# Shaping an antibody Fv against a GGDEF domain-containing protein

The target is a GGDEF domain-containing protein from Sulfolobaceae.

Target sequence: MDGIKAGLLKLKEITQDVKVFRFEDQYTLVGIAKVGCRDKSKIVDAVLDEVYKHGDEFNLTILLLTRDSFEKIKDSLGEDITERVLAGSEEVL

Starting heavy and light chains, each numbered sequentially: VH: QVQLKQSGPGLVQPGGSLSITCTVSGFSLTSRNVHWVRQSPGKGLEWLGVIYHGGGTYYNTPFTSRLSINKDNSKSQVFFKMNSLQSNDTAIYYCARTFNIFSFIFDYWGQGTLVTVSA VL: DIQMTQSPVILSVSPGERVSFSCRASQSVDYQLHWYQQRTNGSPRLLIKYIKYLQSGIPSRFSGSGSGTDFTLSINSVESEDIADYYCQQDDLFSATFGAGTKLELK

Folding the sequences together gives this model.
Amino acid sequence: MDGIKAGLLKLKEITQDVKVFRFEDQYTLVGIAKVGCRDKSKIVDAVLDEVYKHGDEFNLTILLLTRDSFEKIKDSLGEDITERVLAGSEEVL
Amino acid sequence: QVQLKQSGPGLVQPGGSLSITCTVSGFSLTSRNVHWVRQSPGKGLEWLGVIYHGGGTYYNTPFTSRLSINKDNSKSQVFFKMNSLQSNDTAIYYCARTFNIFSFIFDYWGQGTLVTVSA
Amino acid sequence: DIQMTQSPVILSVSPGERVSFSCRASQSVDYQLHWYQQRTNGSPRLLIKYIKYLQSGIPSRFSGSGSGTDFTLSINSVESEDIADYYCQQDDLFSATFGAGTKLELK
Repeated sequence: MDGIKAGLLKLKEITQDVKVFRFEDQYTLVGIAKVGCRDKSKIVDAVLDEVYKHGDEFNLTILLLTRDSFEKIKDSLGEDITERVLAGSEEVL
Repeated sequence: QVQLKQSGPGLVQPGGSLSITCTVSGFSLTSRNVHWVRQSPGKGLEWLGVIYHGGGTYYNTPFTSRLSINKDNSKSQVFFKMNSLQSNDTAIYYCARTFNIFSFIFDYWGQGTLVTVSA
Repeated sequence: DIQMTQSPVILSVSPGERVSFSCRASQSVDYQLHWYQQRTNGSPRLLIKYIKYLQSGIPSRFSGSGSGTDFTLSINSVESEDIADYYCQQDDLFSATFGAGTKLELK
């Protein structure tokens, strides 16, 4: 299943740094950049459009954070699976 | 399959306390957060607070002094307690879960518990 | 605190008509805007998340749109089972605020 990977790649086109975290069957897609409210809505819309091309049943949350905010919460997001998703080795996707 | 089932209706005198048990099935309380929302004619749907999958809690500011949420993961039960009820606390109280630990999107709700505070 | 205003209070329609529900925020809302349906004697039911993305199992006649402070839920051809109250809800990942709702009823 390429839905989470498609979202991650789309977000990577738009933000400077991206991560995806997994907690059980739940995924959190993180974009790290400075964004305004209007830019946040546009970015999330572009990402979700890509994800939903691959199905409609995703336990996915999208976070758009500054570097400082990300560093404060990253240990609570679950397992960083970014490299496994990019490589295509994440078995639940 | 996912279900949240609440204890039955209550009648509370002014100044009294409210306790509601929300029993969940189809998911683990260590995997999802459970929130409490009430619905009243005066204020509509009003978010009250959350107990996180890890056991921490966070309460909406007006309720911090009188609201307590606890859980027993092994029994799949969440316990809602509110003190010092007044007539404007008459409402239907819901437990609800979110579909992700970092979302406030309530994908499953309990059936609601009608609580009446006698005027 | 953010306030969510829904209008109108009541929509009266015939089956097959297109309807739209308005939700306005007192300040700009990002992508964290969601819609719920509540039938008489029922609990709220999630319809739409993130402004426009349907929850699994929700009929495609429902759609959502909007940005900034103005958001819309639409039903392109109302069915009798759609008679309910409809609520918008925003969140900031730490708290949630609901609108007062719009009642959909039959003429």

All structures and binding effects here are computed, not measured.

## 1. Light Y31K

Is light Y31K likely to hurt the interaction with the target?

Result: Yes, binding is predicted to suffer, and the starting design remains the running best. Light Tyr31, in CDR-L1, rests against target Val44 and hydrogen-bonds to the backbone of target Ile62. The lysine mutant yields no reliable bound structure. A flexible, charged chain is probably a poor substitute for a ring that covers a hydrophobic patch while positioning a hydroxyl.

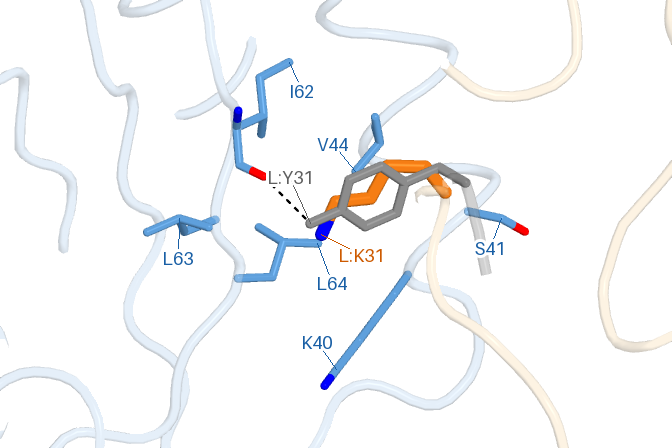
Light Y31K, with the old side chain gray, the new one orange and target residues, including Val44 and Ile62, blue. Throughout, dashed lines are the polar contacts of just the one model drawn; a bond that most other predictions lack is treated as absent in the text.

## 2. Light D30E

Following light D30E, how does the binder compare with the running best?

Result: It is predicted to bind better, and the swap is kept. In CDR-L1, Asp30 touches target Cys37 and Lys40 and forms a salt bridge with the latter. Glu30 gives up Cys37 but retains both interactions with Lys40, while light Tyr53 gains packing against target Asp49. The longer acid may reach the lysine more comfortably.

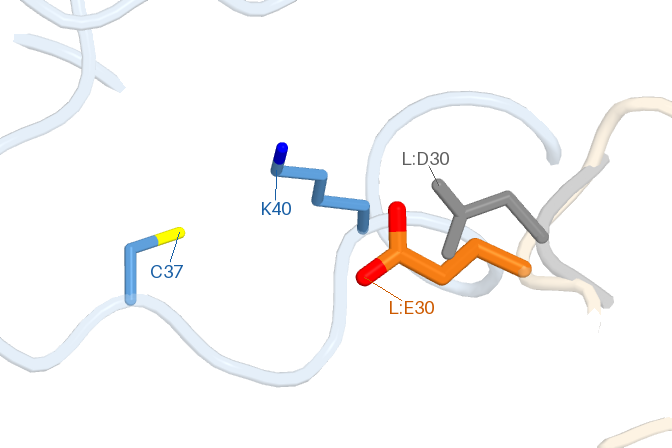
Light D30E beside target Cys37 and Lys40.

## 3. Heavy R32S, light K49L and light K52L

Are heavy R32S, light K49L and light K52L together neutral for binding?

Result: No, they are predicted to be very detrimental and are discarded. Heavy Arg32, in CDR-H1, forms a salt bridge with target Asp25 and leans on Gln26. Light Lys52, in CDR-L2, pairs with target Asp45 and Asp49, while light framework residue Lys49 grazes target Tyr52. The mutant cannot be placed with confidence. Removing positive charges opposite acids is a plausible cause, though no single swap can be blamed.

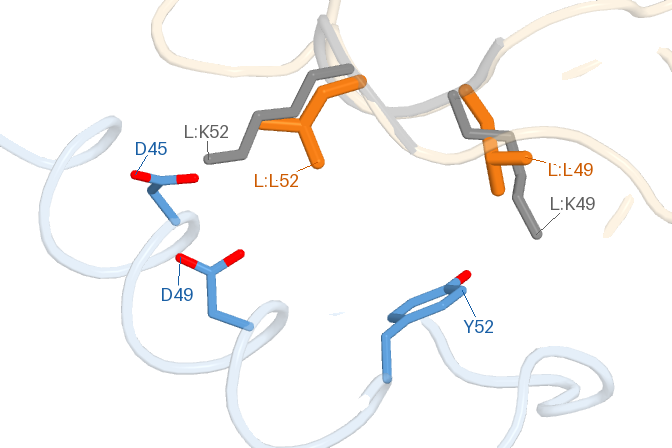
Light K52L and K49L, laid onto the earlier design's pose, with target Asp45, Asp49 and Tyr52.

## 4. Heavy T30V

Does heavy T30V make the association with the target less stable?

Result: Yes, the modelled association is far less stable, so threonine stays. Heavy Thr30, in CDR-H1, only brushes target Phe23 and Glu24. Valine has nearly the same shape, with a methyl replacing the hydroxyl, yet no dependable binding mode emerges. Such faint contacts do not explain so large a loss.

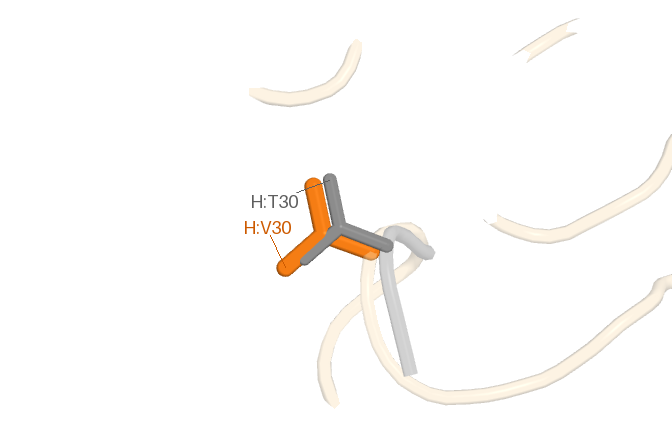
Heavy T30V, with no target residue close enough to be drawn.

## 5. Heavy S31Q, R32S and F99E

Is the mutant with heavy S31Q, R32S and F99E a weaker or stronger partner?

Result: Much weaker, the prediction suggests, and it is dropped. Heavy Ser31 hydrogen-bonds to target Glu24 and, through its backbone, to Gln26. Heavy Arg32 pairs with target Asp25, and heavy Phe99, in CDR-H3, lies against target Asn59 and Leu60. The mutant's placement is uncertain. Removing a positive charge and adding a negative one may suit this acidic region poorly, but the swaps cannot be separated.

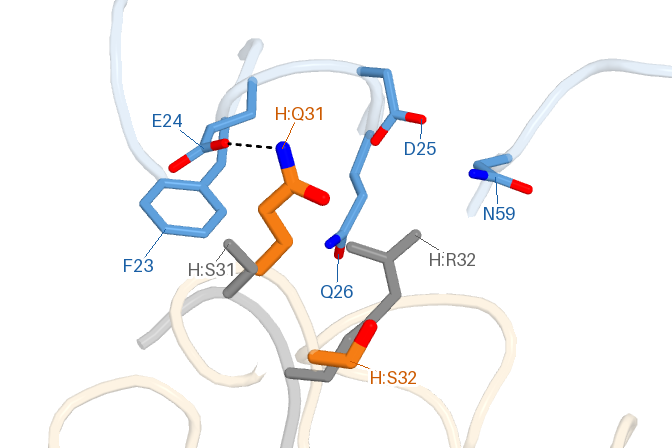
Heavy S31Q and R32S near target Glu24, Asp25 and Gln26.

## 6. Heavy F102L

Would heavy F102L be expected to harm the interaction?

Result: Yes, the predicted harm is large, and the running best stands. Heavy Phe102, in CDR-H3, sits against target Ser76 and Leu77. With leucine, no convincing complex is found. Hydrophobic character alone seems insufficient here, perhaps because leucine offers neither the ring's broad face nor a polar group to compensate.

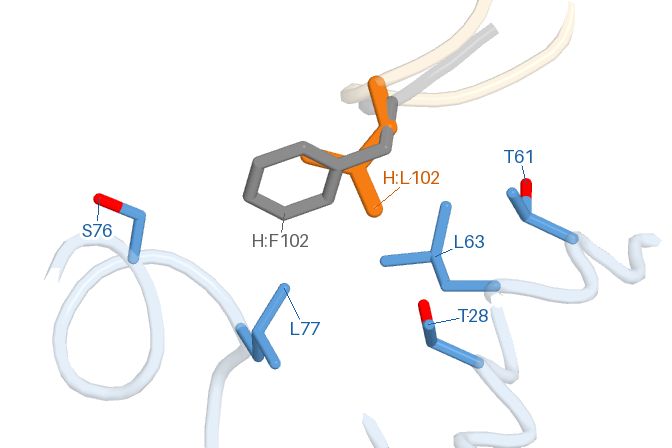
Heavy F102L with target Thr28, Thr61, Ser76 and Leu77.

## 7. Heavy F99H

How does binding with heavy F99H compare with the running best?

Result: Predicted binding improves, making this mutant the running best. Phe99 packs against target Asn59 and Leu60. His99 still meets Asn59, but trades packing against Leu60 for a hydrogen bond to its backbone. A smaller side chain may fit better at this partly polar spot. The gain comes even though heavy Phe102 loses touch with target Ser76 and light Glu30 loses its salt bridge to target Lys40.

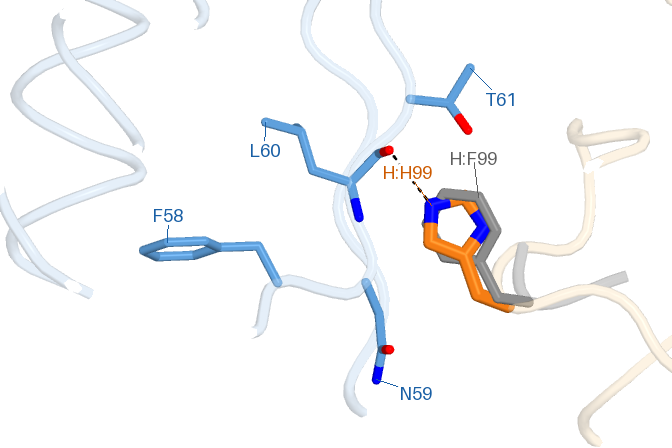
Heavy F99H beside target Asn59 and Leu60.

## 8. Heavy S31A

Is heavy S31A a neutral change for binding?

Result: No, it is predicted to be beneficial and is carried forward. Ala31, in CDR-H1, replaces serine's hydrogen bond to target Glu24 with simple packing, and its backbone still bonds to target Gln26. The hydroxyl appears dispensable, perhaps because an exposed hydrogen bond gains little over one made with water.

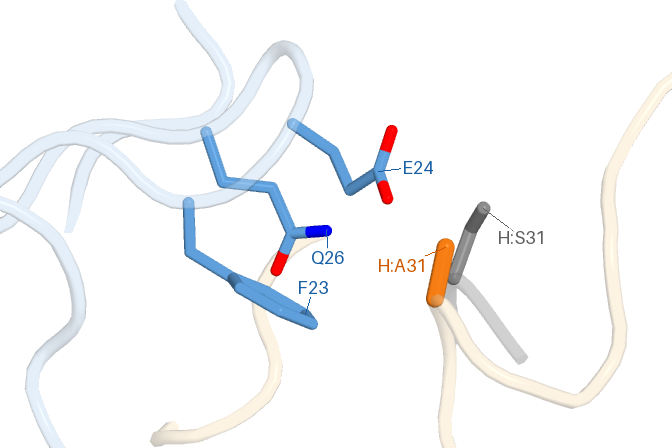
Heavy S31A near target Phe23, Glu24 and Gln26.

## 9. Light Y53W

Does light Y53W destabilize the complex?

Result: Yes, the computed complex is less stable, and tyrosine is retained. Light Tyr53, in CDR-L2, hydrogen-bonds to the side chains and backbone of target Asp45 and Asp49, and packs against Leu48 and Tyr52. Tryptophan touches all of them but keeps a hydrogen bond only to Asp45.

Nearby, light Lys52 gains packing against target Asp45 but loses its salt bridge to Asp49, and light Lys49 leaves target Tyr52. Light Glu30 regains its bridge to target Lys40. On balance, the bigger ring seems to disturb the polar network along this helix.

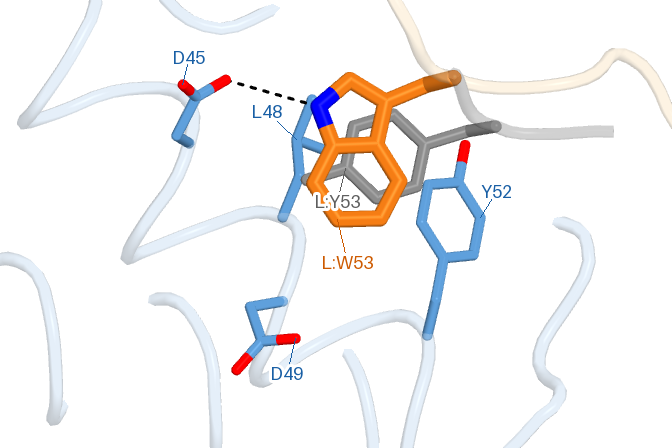
Light Y53W with target Asp45, Leu48, Asp49 and Tyr52.

## 10. Heavy R32Y

Does heavy R32Y make a weaker or stronger partner for the target?

Result: A far weaker one in the prediction, so arginine remains. Tyr32 preserves the packing against target Gln26 and hydrogen-bonds to target Asp25 and Asn59, but cannot form arginine's salt bridge with Asp25. Because this swap is made alone, it gives good reason to infer that neutral hydrogen bonds do not replace the positive charge.

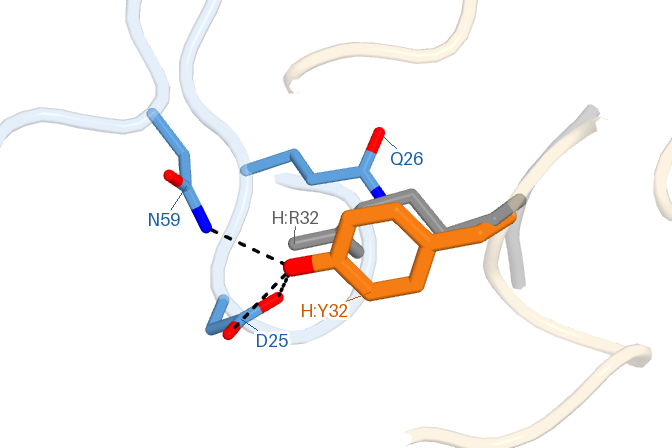
Heavy R32Y beside target Asp25, Gln26 and Asn59.

## 11. Heavy H99L, F102N and I105M

Are heavy H99L, F102N and I105M likely to hurt the interaction?

Result: No, together they are predicted to help, and all three CDR-H3 swaps are kept. Leu99 stays against target Asn59 but lacks histidine's bond to the Leu60 backbone. Phe102 lies against target Thr61 and Leu77, whereas Asn102 keeps the Leu77 contact and hydrogen-bonds to its backbone and to target Thr28. Met105 skims target Leu60 and Thr61, where isoleucine has no consistent contact.

Elsewhere, light Glu30 recovers its salt bridge to target Lys40, and light Tyr31 gains packing and a backbone bond with target Leu64. Heavy Asn100 loses its bond to target Thr61, light Tyr53 its bond to the target Asp49 backbone, and light Lys49 its packing against target Tyr52. Asparagine's polar contacts may supply what leucine lacks at position 102, but the credit belongs to the set.

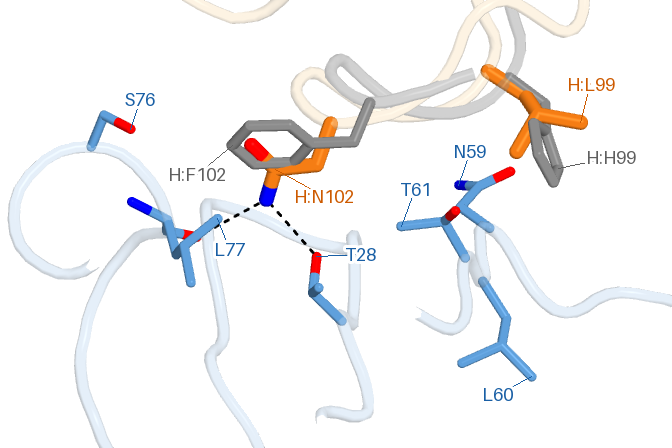
Heavy F102N and H99L with target Thr28, Asn59, Leu60 and Leu77.

## 12. Heavy R32V, light Y50L and light L93T

After heavy R32V, light Y50L and light L93T, how does the binder compare with the running best?

Result: It is expected to bind far worse and is set aside. Light Tyr50, in CDR-L2, covers target Val44, Leu48 and Ile62, and hydrogen-bonds to Thr61 and the Ile62 backbone. Light Leu93, in CDR-L3, meets target Leu63. The mutant gives no trustworthy arrangement. It removes a hydroxyl, trims hydrophobic surface and gives up heavy Arg32's charge, any of which could contribute.

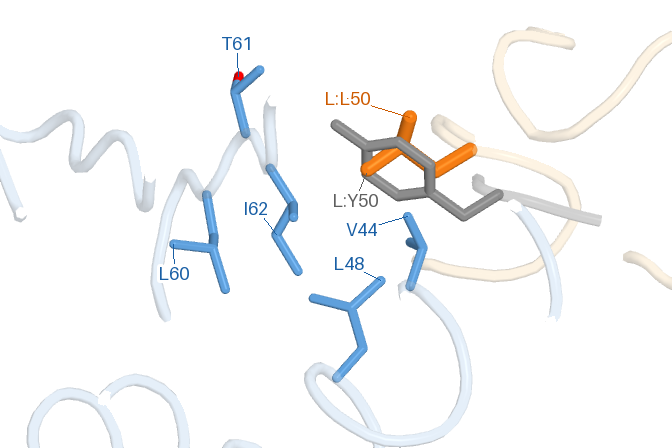
Light Y50L with target Val44, Leu48, Thr61 and Ile62.

## 13. Heavy R32W, heavy L99A and light S56D

Is the combination of heavy R32W, heavy L99A and light S56D neutral?

Result: No, it is strongly detrimental in the prediction and is not kept. The binding mode becomes uncertain. Tryptophan cannot reproduce heavy Arg32's salt bridge to target Asp25, and alanine offers target Asn59 less surface than heavy Leu99. Light Ser56, in CDR-L2, only grazes target Asp56 and Glu57, which could repel an aspartate. The individual effects are unresolved.

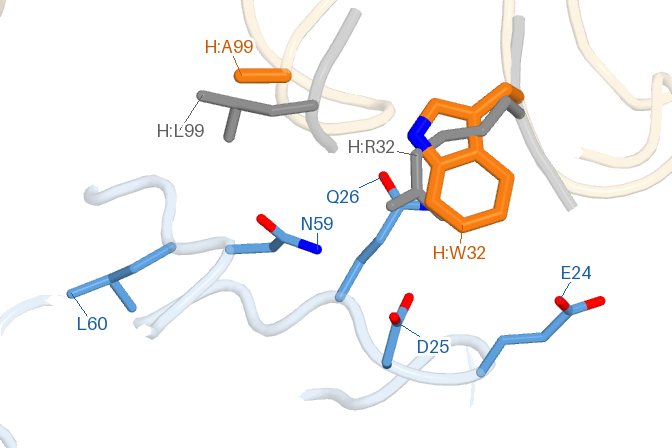
Heavy R32W and L99A near target Asp25, Gln26 and Asn59.

## 14. Heavy H53Y, heavy T98D and light S56H

Do heavy H53Y, heavy T98D and light S56H make the association less stable?

Result: No, the modelled association becomes more stable, and this mutant takes over as the running best. Heavy Tyr53, in CDR-H2, packs against target Phe23 as histidine does. Heavy position 98, in CDR-H3, makes no lasting target contact with either residue. Light His56 turns serine's glancing touch into packing against target Asp56 and Glu57, with a hydrogen bond to Asp56. That is the clearest new interaction, although its contribution is not isolated.

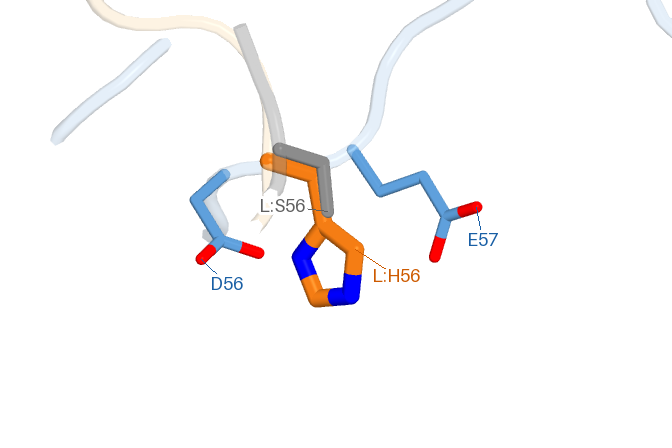
Light S56H beside target Asp56 and Glu57.

## 15. Heavy S103P, light Y53R and light H56S

Is the mutant with heavy S103P, light Y53R and light H56S a weaker or stronger partner?

Result: Far weaker by prediction, so none of these swaps is adopted. No credible complex is obtained. Heavy Ser103 scarcely reaches target Thr61, but proline could distort CDR-H3. Arginine might complement the target's acids, yet it lacks the ring that light Tyr53 sets against target Leu48 and Tyr52. Reverting light His56 likely forfeits its bond to target Asp56. Which change matters most is unknown.

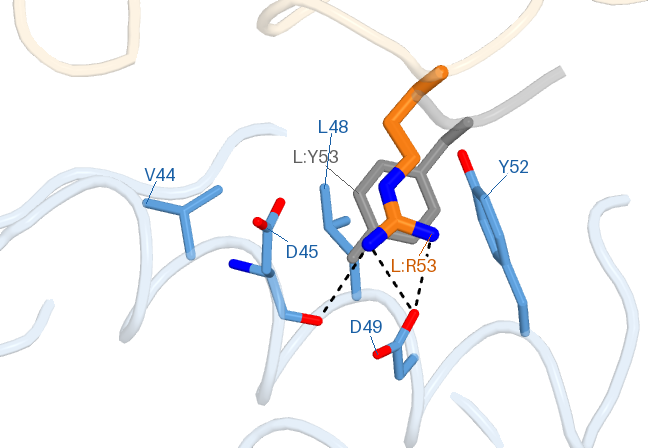
Light Y53R with target Asp45, Leu48, Asp49 and Tyr52.

## What does this target want from a binder?

The best design overall is mutant 14, predicted to bind far better than the start, with a confidently modelled interface. It carries heavy S31A, H53Y, T98D, F99L, F102N and I105M, plus light D30E and S56H.

Final sequences: VH: QVQLKQSGPGLVQPGGSLSITCTVSGFSLTARNVHWVRQSPGKGLEWLGVIYYGGGTYYNTPFTSRLSINKDNSKSQVFFKMNSLQSNDTAIYYCARDLNINSFMFDYWGQGTLVTVSA VL: DIQMTQSPVILSVSPGERVSFSCRASQSVEYQLHWYQQRTNGSPRLLIKYIKYLQHGIPSRFSGSGSGTDFTLSINSVESEDIADYYCQQDDLFSATFGAGTKLELK

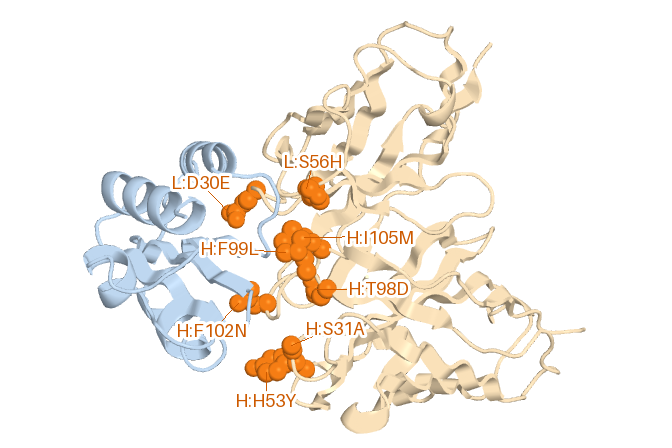
The final complex, with the target pale blue, the binder pale orange and side chains that differ from the start as orange spheres.

On the heavy chain, the predictions favor Arg32 opposite target Asp25, since every mutant replacing it fares far worse. They also favor a small Ala31 by target Glu24 and retaining Thr30. Heavy Tyr53 and Ile101 cover target Phe23, while heavy Asn100 bonds to target Tyr27, Asn59 and Thr61. Heavy position 99 accepts histidine or, alongside other swaps, leucine. In that same combination, heavy position 102 accepts a polar asparagine near target Thr28 and Leu77.

On the light chain, the favored design uses tyrosines at 31, 50 and 53 to combine hydrophobic packing with hydrogen bonds along the target's helix and strand, with Leu93 against target Leu63. Light Glu30 pairs with target Lys40, light Lys52 with target Asp49, and light His56 donates or shares a hydrogen bond with target Asp56.

The predictions argue against stripping positive charge from sites facing the target's acids, and against lysine at light 31 or tryptophan at light 53. They also disfavor heavy T30V and F102L, two seemingly conservative swaps with large predicted costs.